# Substitutions in a nanobody against a SecA DEAD-like N-terminal domain-containing protein

The starting design is a 122-residue nanobody (VHH), placed against a helical surface of a SecA DEAD-like N-terminal domain-containing protein from Candidatus Collierbacteria. All structures and binding outcomes here are computed from modeled complexes, not measured.

Target sequence: MKLSQVSDKIKKLWSQFVSALAKNEINARLKAISTIFPEFRTMLNERMAIDAAAAKADAKERVALLAEIAAIDEKLKGHKDFEEATKLLLAK

Starting nanobody: QVQLVESGGGVVQAGGSLRLSCAASGSDFRILVMAWYRQAPGNVRRLVAAIEVDAGVTNYEDSVRGRFTISRDNAENTVSLQMNSLKPEDTAIYYCNVIVRNRRTGAYSSSWGQGTQVTVSS

This is the structural model for those sequences.
Amino acid sequence: MKLSQVSDKIKKLWSQFVSALAKNEINARLKAISTIFPEFRTMLNERMAIDAAAAKADAKERVALLAEIAAIDEKLKGHKDFEEATKLLLAK
Amino acid sequence: QVQLVESGGGVVQAGGSLRLSCAASGSDFRILVMAWYRQAPGNVRRLVAAIEVDAGVTNYEDSVRGRFTISRDNAENTVSLQMNSLKPEDTAIYYCNVIVRNRRTGAYSSSWGQGTQVTVSS
Repeated sequence: MKLSQVSDKIKKLWSQFVSALAKNEINARLKAISTIFPEFRTMLNERMAIDAAAAKADAKERVALLAEIAAIDEKLKGHKDFEEATKLLLAK
Repeated sequence: QVQLVESGGGVVQAGGSLRLSCAASGSDFRILVMAWYRQAPGNVRRLVAAIEVDAGVTNYEDSVRGRFTISRDNAENTVSLQMNSLKPEDTAIYYCNVIVRNRRTGAYSSSWGQGTQVTVSS
């Protein structure tokens, strides 16, 4: 499977996720997410900022930023409500 | 899950050389970075050297630049650290680290080896 094909599936999912957060929307999904996983929004905003910084970084800085992204993703995935929070955000 | 197997540590006299090796195995992941960290007693774990797999770009801590060389085996997911002109200050536990991207979800994760002791006697 080509990396571009895998990236297309994940890129769309991630883009919808980031767009909902970036719009600062007031809706039932974000309220429900905040109840079960209060830090979810803050962690994803931080991840988005670090990802953008990594794209512009030199080689030394980029390795550290990639490690920070990994740490955030591990904390998100390790939270007991991560799967439910993700489903809530991606539901219409 | 990425599995890591480290080898090559030991005891050596100052001025000597050692070569560390780390083999990564697993499925459904793309390796982004392969790296070596070290931790001396009472200190935090610090980056020694890293290689970004796709670009081949290497990165070294200032204190090891010119003495240590990180390299990756093209045919395998194996990273090596050639350590020359060793000093007592290089004494530490050395850890292999990889940063991977999950091919299905795009999530990043980090995996660590068990650590291997390097002791440089004066």

Numbering is sequential along each chain and follows no antibody scheme. Nanobody V33 (CDR1) and A50 (CDR2) rest on target V63. Also in CDR2, E52 forms a salt bridge with target R62, and N59 lies against target K60. In CDR3, I99 contacts target L66 and A67, Y108 covers L66, I69 and A70, A107 meets D73, and S109 meets E74. Backbone hydrogen bonds link nanobody Y108 and S110 to target D73 and E74, respectively.

Every substitution is in the nanobody and is made on the best design so far.

## N59Y/I99L/G106W

N59 contacts target K60, I99 contacts L66 and A67, and G106 grazes R47. This variant is predicted to engage the target far less strongly than the starting design, and is set aside. It has no reliable pose. Added bulk or altered branching may disturb the fit, but the three effects cannot be separated.

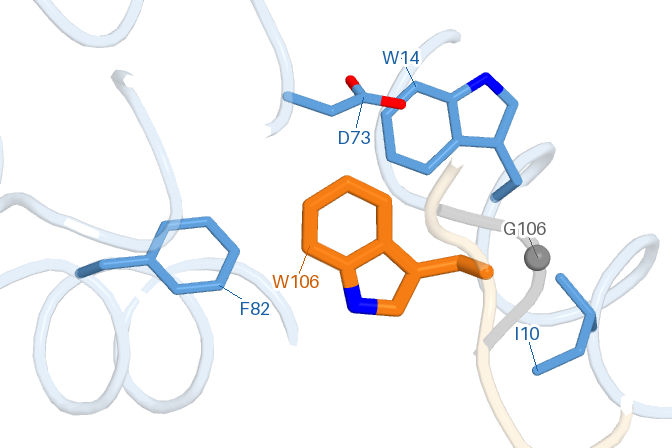
G106W is overlaid on the earlier pose near target I10, W14, D73 and F82, with the old side chain gray, the new one orange and target residues blue. Here and below, any dashes link polar atoms that lie close in one sampled model; the text follows the consensus of the predictions, so the two can differ.

## R30V/R103W/R104M

Three arginines give way to hydrophobic residues. R30 (CDR1) and R104 (CDR3) have no persistent target contact, and R103 brushes target L3. Against the starting design, predicted binding is stronger, and all three substitutions are carried forward.

The pose shifts, and the T105 backbone now hydrogen-bonds to target R29. V30 and W103 make no lasting contact, while M104 just reaches target R29 and L90. These sparse contacts explain little, though shedding positive charge may help beside a surface bearing several arginines and lysines.

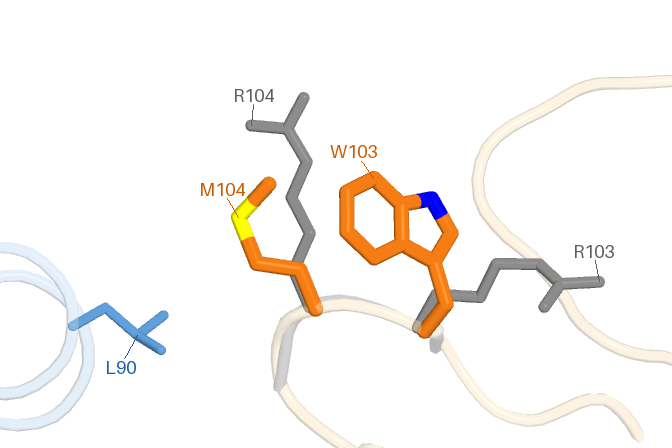
R103W and R104M are shown with target L90, the old nanobody overlaid on the new pose.

## I99K

I99 sits against target L66 and A67. The predicted outcome for lysine here, relative to the best design so far, is a large loss, and isoleucine stays. No credible pose emerges. The likely cause is a charged group placed on a nonpolar patch, where it would give up water without finding a partner.

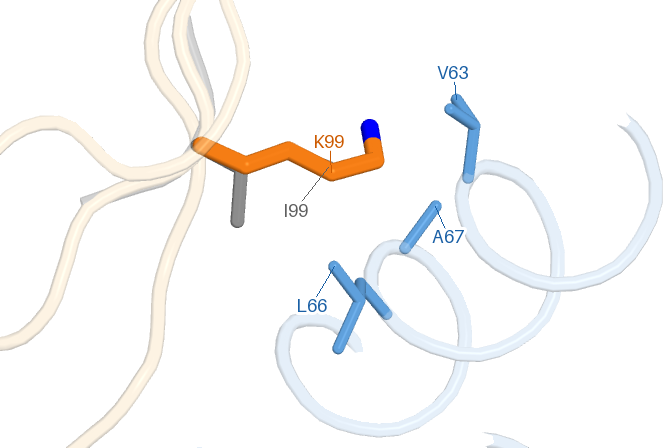
I99K is overlaid on the earlier pose beside target V63, L66 and A67.

## L32R/E52D/A107K

L32 (CDR1) has no regular target contact, E52 lies against target R62 and pairs with its charge, and A107 lightly touches R47 and D73. The substitutions leave the modeled hold on the target much looser and are dropped. The pose is uncertain. The shorter aspartate may reach R62 poorly, or the two added positive charges may be unwelcome.

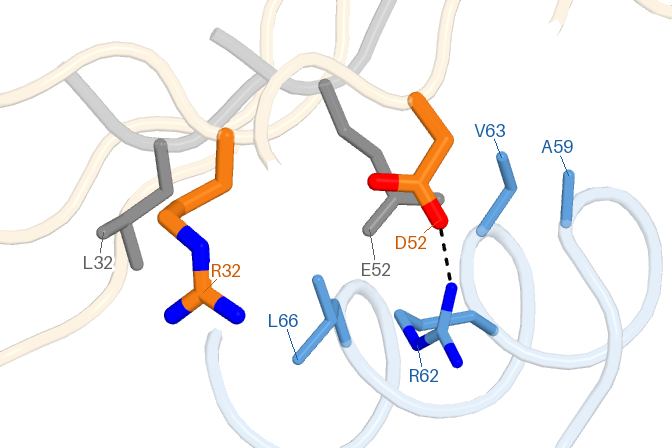
E52D and L32R are shown with target A59, R62, V63 and L66.

## V33Y/R101Y

V33 rests on target V63, while R101 (CDR3) skims S19. The predicted consequence for complex formation is a large loss, so neither tyrosine is kept. The model settles on no clear pose. A ring may be too large for the space against V63, although R101Y could equally be responsible.

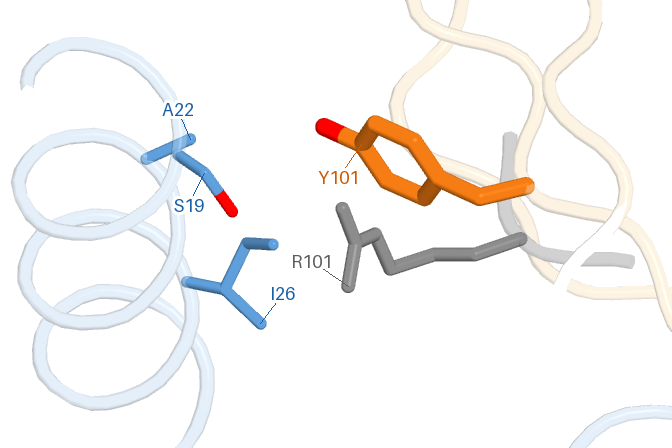
R101Y is overlaid on the earlier pose near target S19, A22 and I26.

## N59K/R101Y/T105V

Nanobody N59 contacts target A59 and K60, R101 skims S19, and T105 bonds through its backbone to R29. This variant is predicted to engage the target much less strongly than the best design so far, and is discarded. It also lacks a dependable pose. Lysine beside target K60 could be repelled, but the other two substitutions remain suspects.

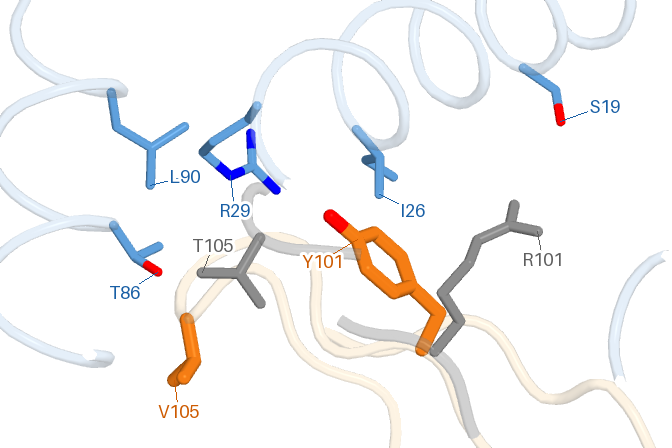
T105V and R101Y are overlaid on the earlier pose with target S19, I26, R29, T86 and L90.

## T105L

Only T105, with its backbone hydrogen bond to target R29, changes here. Compared with the best design so far, computed binding is far weaker, and threonine is retained.

L105 packs against target L90 and A107 settles against D73, but the bond to R29 is gone. The new packing apparently cannot replace that polar anchor. Threonine may help hold the loop in shape, which would also fit the loss in the design containing T105V.

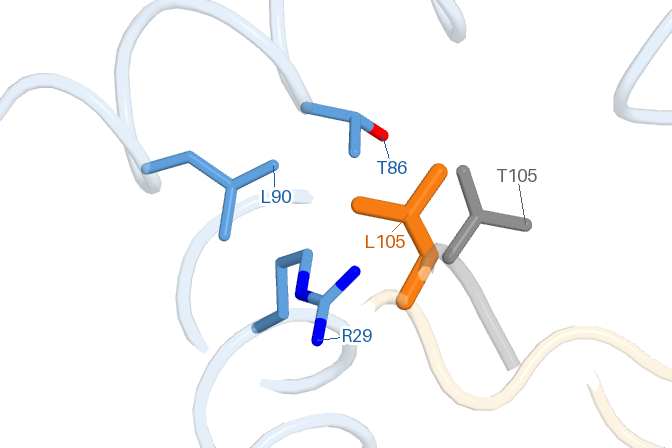
T105L is shown with target R29, T86 and L90.

## A107E/Y108K/S109G

A107 grazes target R47 and D73, and S109 grazes A70. Between them, Y108 covers I69 and A70 and makes a backbone hydrogen bond to D73. With the best design so far as the reference, the predicted outcome is a large loss, and none of the three is adopted.

The complex has no trustworthy pose. Plausible causes include an acid near target D73, a charge replacing the ring on a nonpolar patch, and a floppier backbone from glycine.

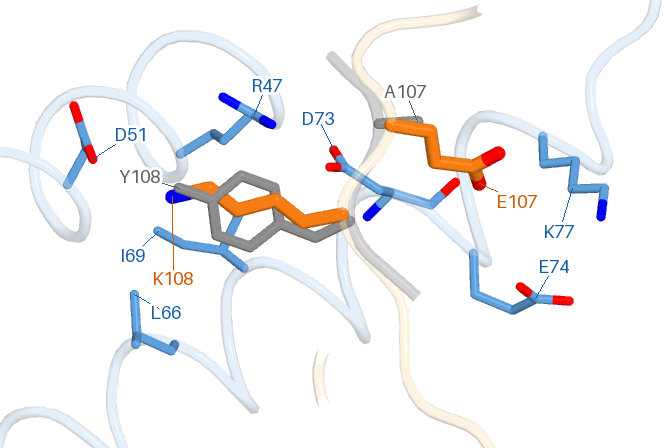
Y108K and A107E are overlaid on the earlier pose with target R47, D51, L66, I69, D73, E74 and K77.

## A107L

The small A107 makes only glancing contact with target R47 and D73. Leucine leaves the predicted hold on the target tighter, and this becomes the best design so far.

L107 packs against target D73, K77 and F82, and the Y108 backbone gains a hydrogen bond to K77. Leucine probably fills space that alanine leaves open, between the F82 ring and the aliphatic portions of the two charged side chains.

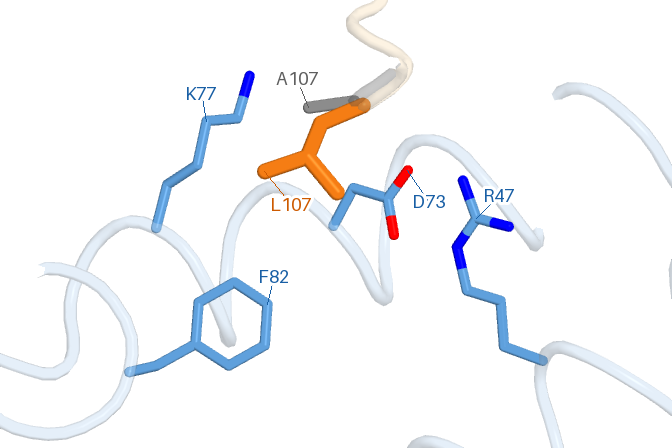
A107L is shown with target R47, D73, K77 and F82.

## V57L/I99T/Y108S

V57 (CDR2) brushes target A59 and R62, I99 contacts L66 and A67, and Y108 covers I69 and A70, with backbone bonds to D73 and K77. The modeled effect on complex formation is a large loss, and the design is not pursued.

L57 now contacts target A59, which nanobody N59 loses. T99 only skims L66 and A70. S108 keeps A70 and both backbone bonds but gives up I69. Reduced nonpolar cover at 99 and 108 is the likely cost, and the surviving hydrogen bonds do not appear to compensate.

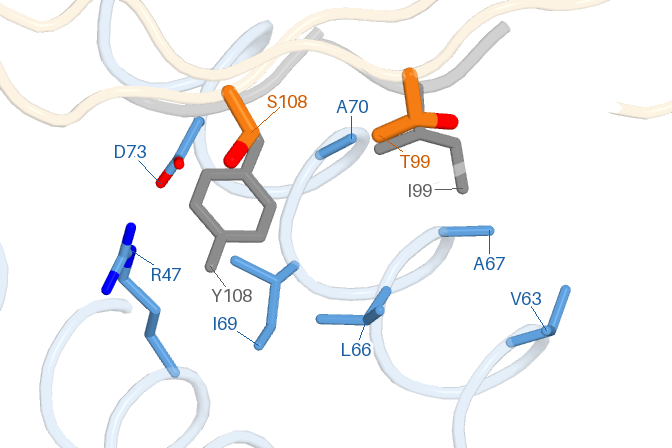
Y108S and I99T are shown with target R47, V63, L66, A67, I69, A70 and D73.

## G106S/Y108F

G106 lightly touches target I26 and R47, while Y108 lies on I69 and A70 and bonds through its backbone to D73 and K77. The variant is predicted to engage the target more strongly than the best design so far, and both substitutions are carried forward.

S106 packs against target I26. F108 adds L66 to its contacts and keeps the bond to D73, though not to K77. Removing the hydroxyl may seat the ring better, and serine may steady the loop, but neither substitution is tested alone.

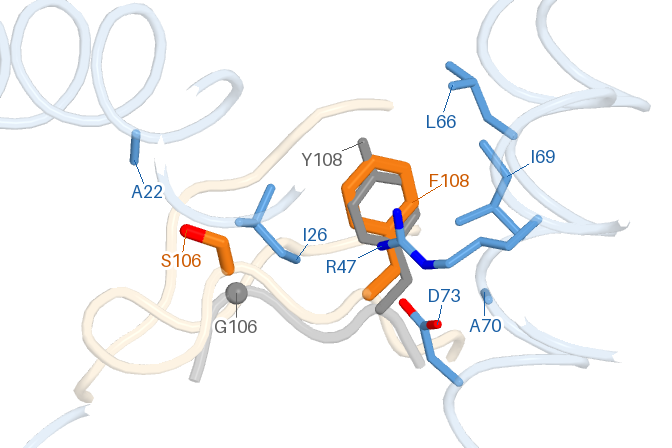
Y108F and G106S are shown with target A22, I26, R47, L66, I69, A70 and D73.

## F108W/S109E

F108 covers target L66, I69 and A70, and S109 grazes A70, E74 and K77. Set against the best design so far, predicted binding is much weaker, so both original residues stay.

W108 extends its packing to target D73 and L107 reaches L76, while E109 remains peripheral. However, V33 loses target V63 and T105 loses T86. The larger ring may pry other parts of the interface apart, or glutamate may be unfavorable near target D73 and E74.

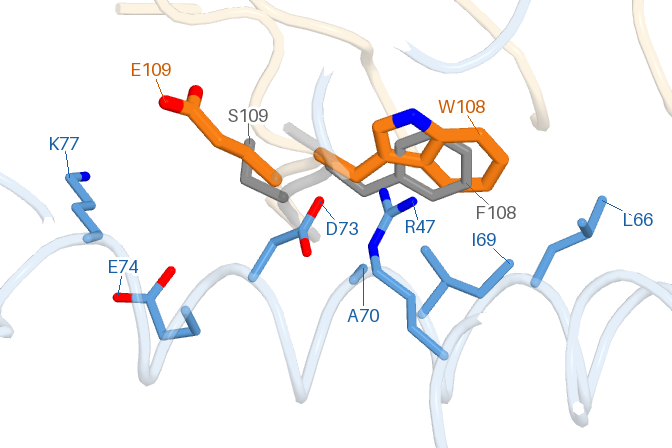
F108W and S109E are shown with target R47, L66, I69, A70, D73, E74 and K77.

## N59Q/L107A/F108Y

Nanobody N59 contacts target A59 and K60, L107 contacts D73, K77 and F82, and F108 covers L66, I69 and A70. The latter two return to their starting identities. The computed outcome is a loss relative to the best design so far, which stands.

Q59 hydrogen-bonds to the backbone of target A59 and stays against K60. E52 gains contact with target V63, and the S106 backbone bonds to R47. Y108 matches the contacts of phenylalanine, but A107 retains only D73. Losing K77 and F82 probably outweighs the additions, consistent with A107L alone.

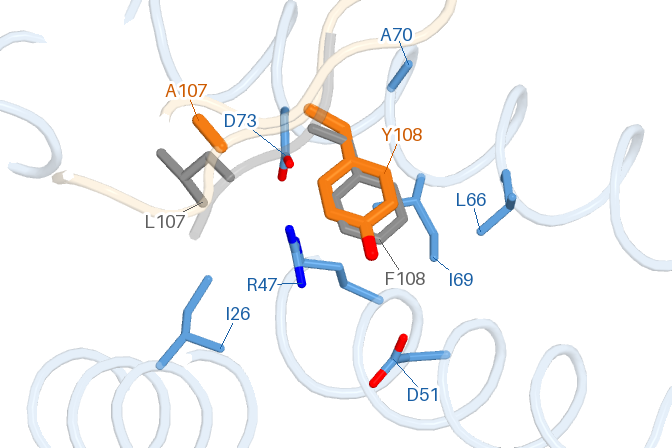
F108Y and L107A are shown with target I26, R47, D51, L66, I69, A70 and D73.

## I99V/S106Y/L107V

I99 contacts target L66 and A67, S106 meets I26, and L107 contacts D73, K77 and F82. These substitutions leave the predicted grip far looser and are not retained.

Y106 keeps target I26 and adds a backbone bond to R47. M104 gains L90, while nanobody N59 loses target A59. V99 only brushes L66, A67 and A70, and V107 packs on D73 alone. Valine seems too short at both sites, although the bulk of Y106 may contribute.

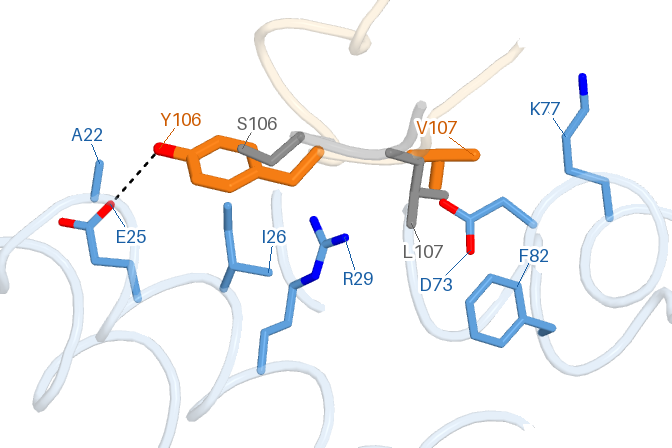
L107V and S106Y are shown with target A22, E25, I26, R29, D73, K77 and F82.

## S110A

In the current pose, S110 makes only marginal contact with target A70. The modeled complex forms about as favorably with alanine, and the best design so far is unchanged. A110 grazes the same residue, and T105 loses its packing on target T86. Neither that contact nor the serine hydroxyl appears to matter much.

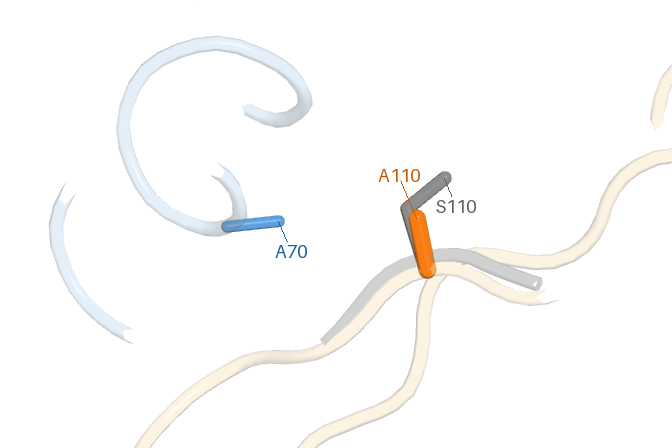
S110A is shown with target A70.

## F108V/S109L

F108 spans target L66, I69 and A70, while S109 skims A70, E74 and K77. The variant is predicted to engage the target far less strongly than the best design so far, and is left behind.

The pose shifts, with V57 gaining target A59 and T105 losing T86. V108 keeps I69, A70 and the backbone bond to D73 but no longer reaches L66, and L109 adds no real packing. Valine probably covers too little of the patch, though leucine's share is unresolved.

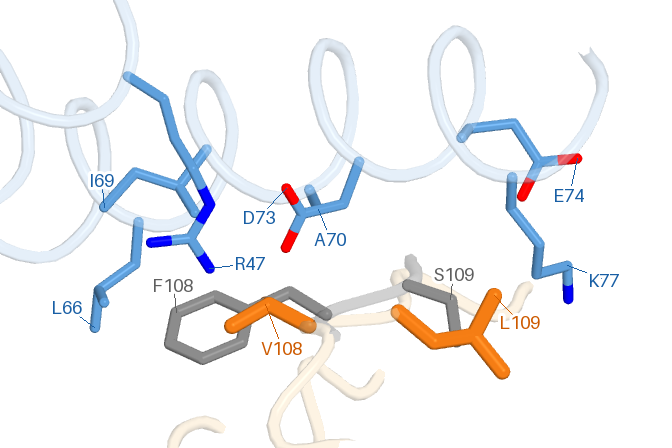
F108V and S109L are shown with target R47, L66, I69, A70, D73, E74 and K77.

## The final design

The best design overall carries R30V/R103W/R104M/G106S/A107L/Y108F. It is predicted to bind far more strongly than the starting design, and its interface is modeled with confidence.

Final nanobody: QVQLVESGGGVVQAGGSLRLSCAASGSDFVILVMAWYRQAPGNVRRLVAAIEVDAGVTNYEDSVRGRFTISRDNAENTVSLQMNSLKPEDTAIYYCNVIVRNWMTSLFSSSWGQGTQVTVSS

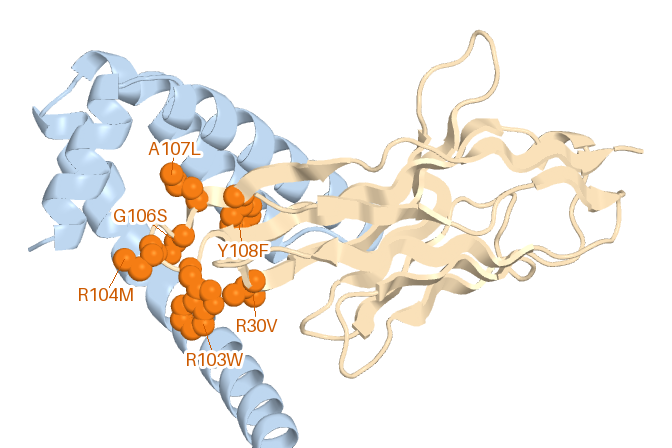
The whole final complex shows the target in pale blue, the nanobody in pale orange and side chains differing from the start as orange spheres.

## What the predictions favor

The predictions favor closely sized nonpolar side chains along the target helix containing V63, L66, A67, I69 and A70. Nanobody V33 and A50 meet V63, I99 covers L66 and A67, and F108 spans L66, I69 and A70. Leucine at 107, the one improvement isolated to a single substitution, reaches target K77 and F82.

Polar contacts support this core: nanobody E52 pairs with target R62, and the backbones of T105 and F108 bond to R29 and D73. At the edges, small polar N59 meets target A59 and K60, and S106 meets I26. Position 110 accepts serine or alanine, and the design fares better with the arginines at 30, 103 and 104 replaced as a group.

Lysine at 99 and leucine at 105 are the clearest things to avoid, since each alone causes a large predicted loss. With less certainty, because they come from combined substitutions, the predictions also disfavor any other replacement tried at 99, shorter or charged residues at 107, and small, charged or oversized residues at 108. Throughout, added contacts tend not to help when existing core contacts are given up.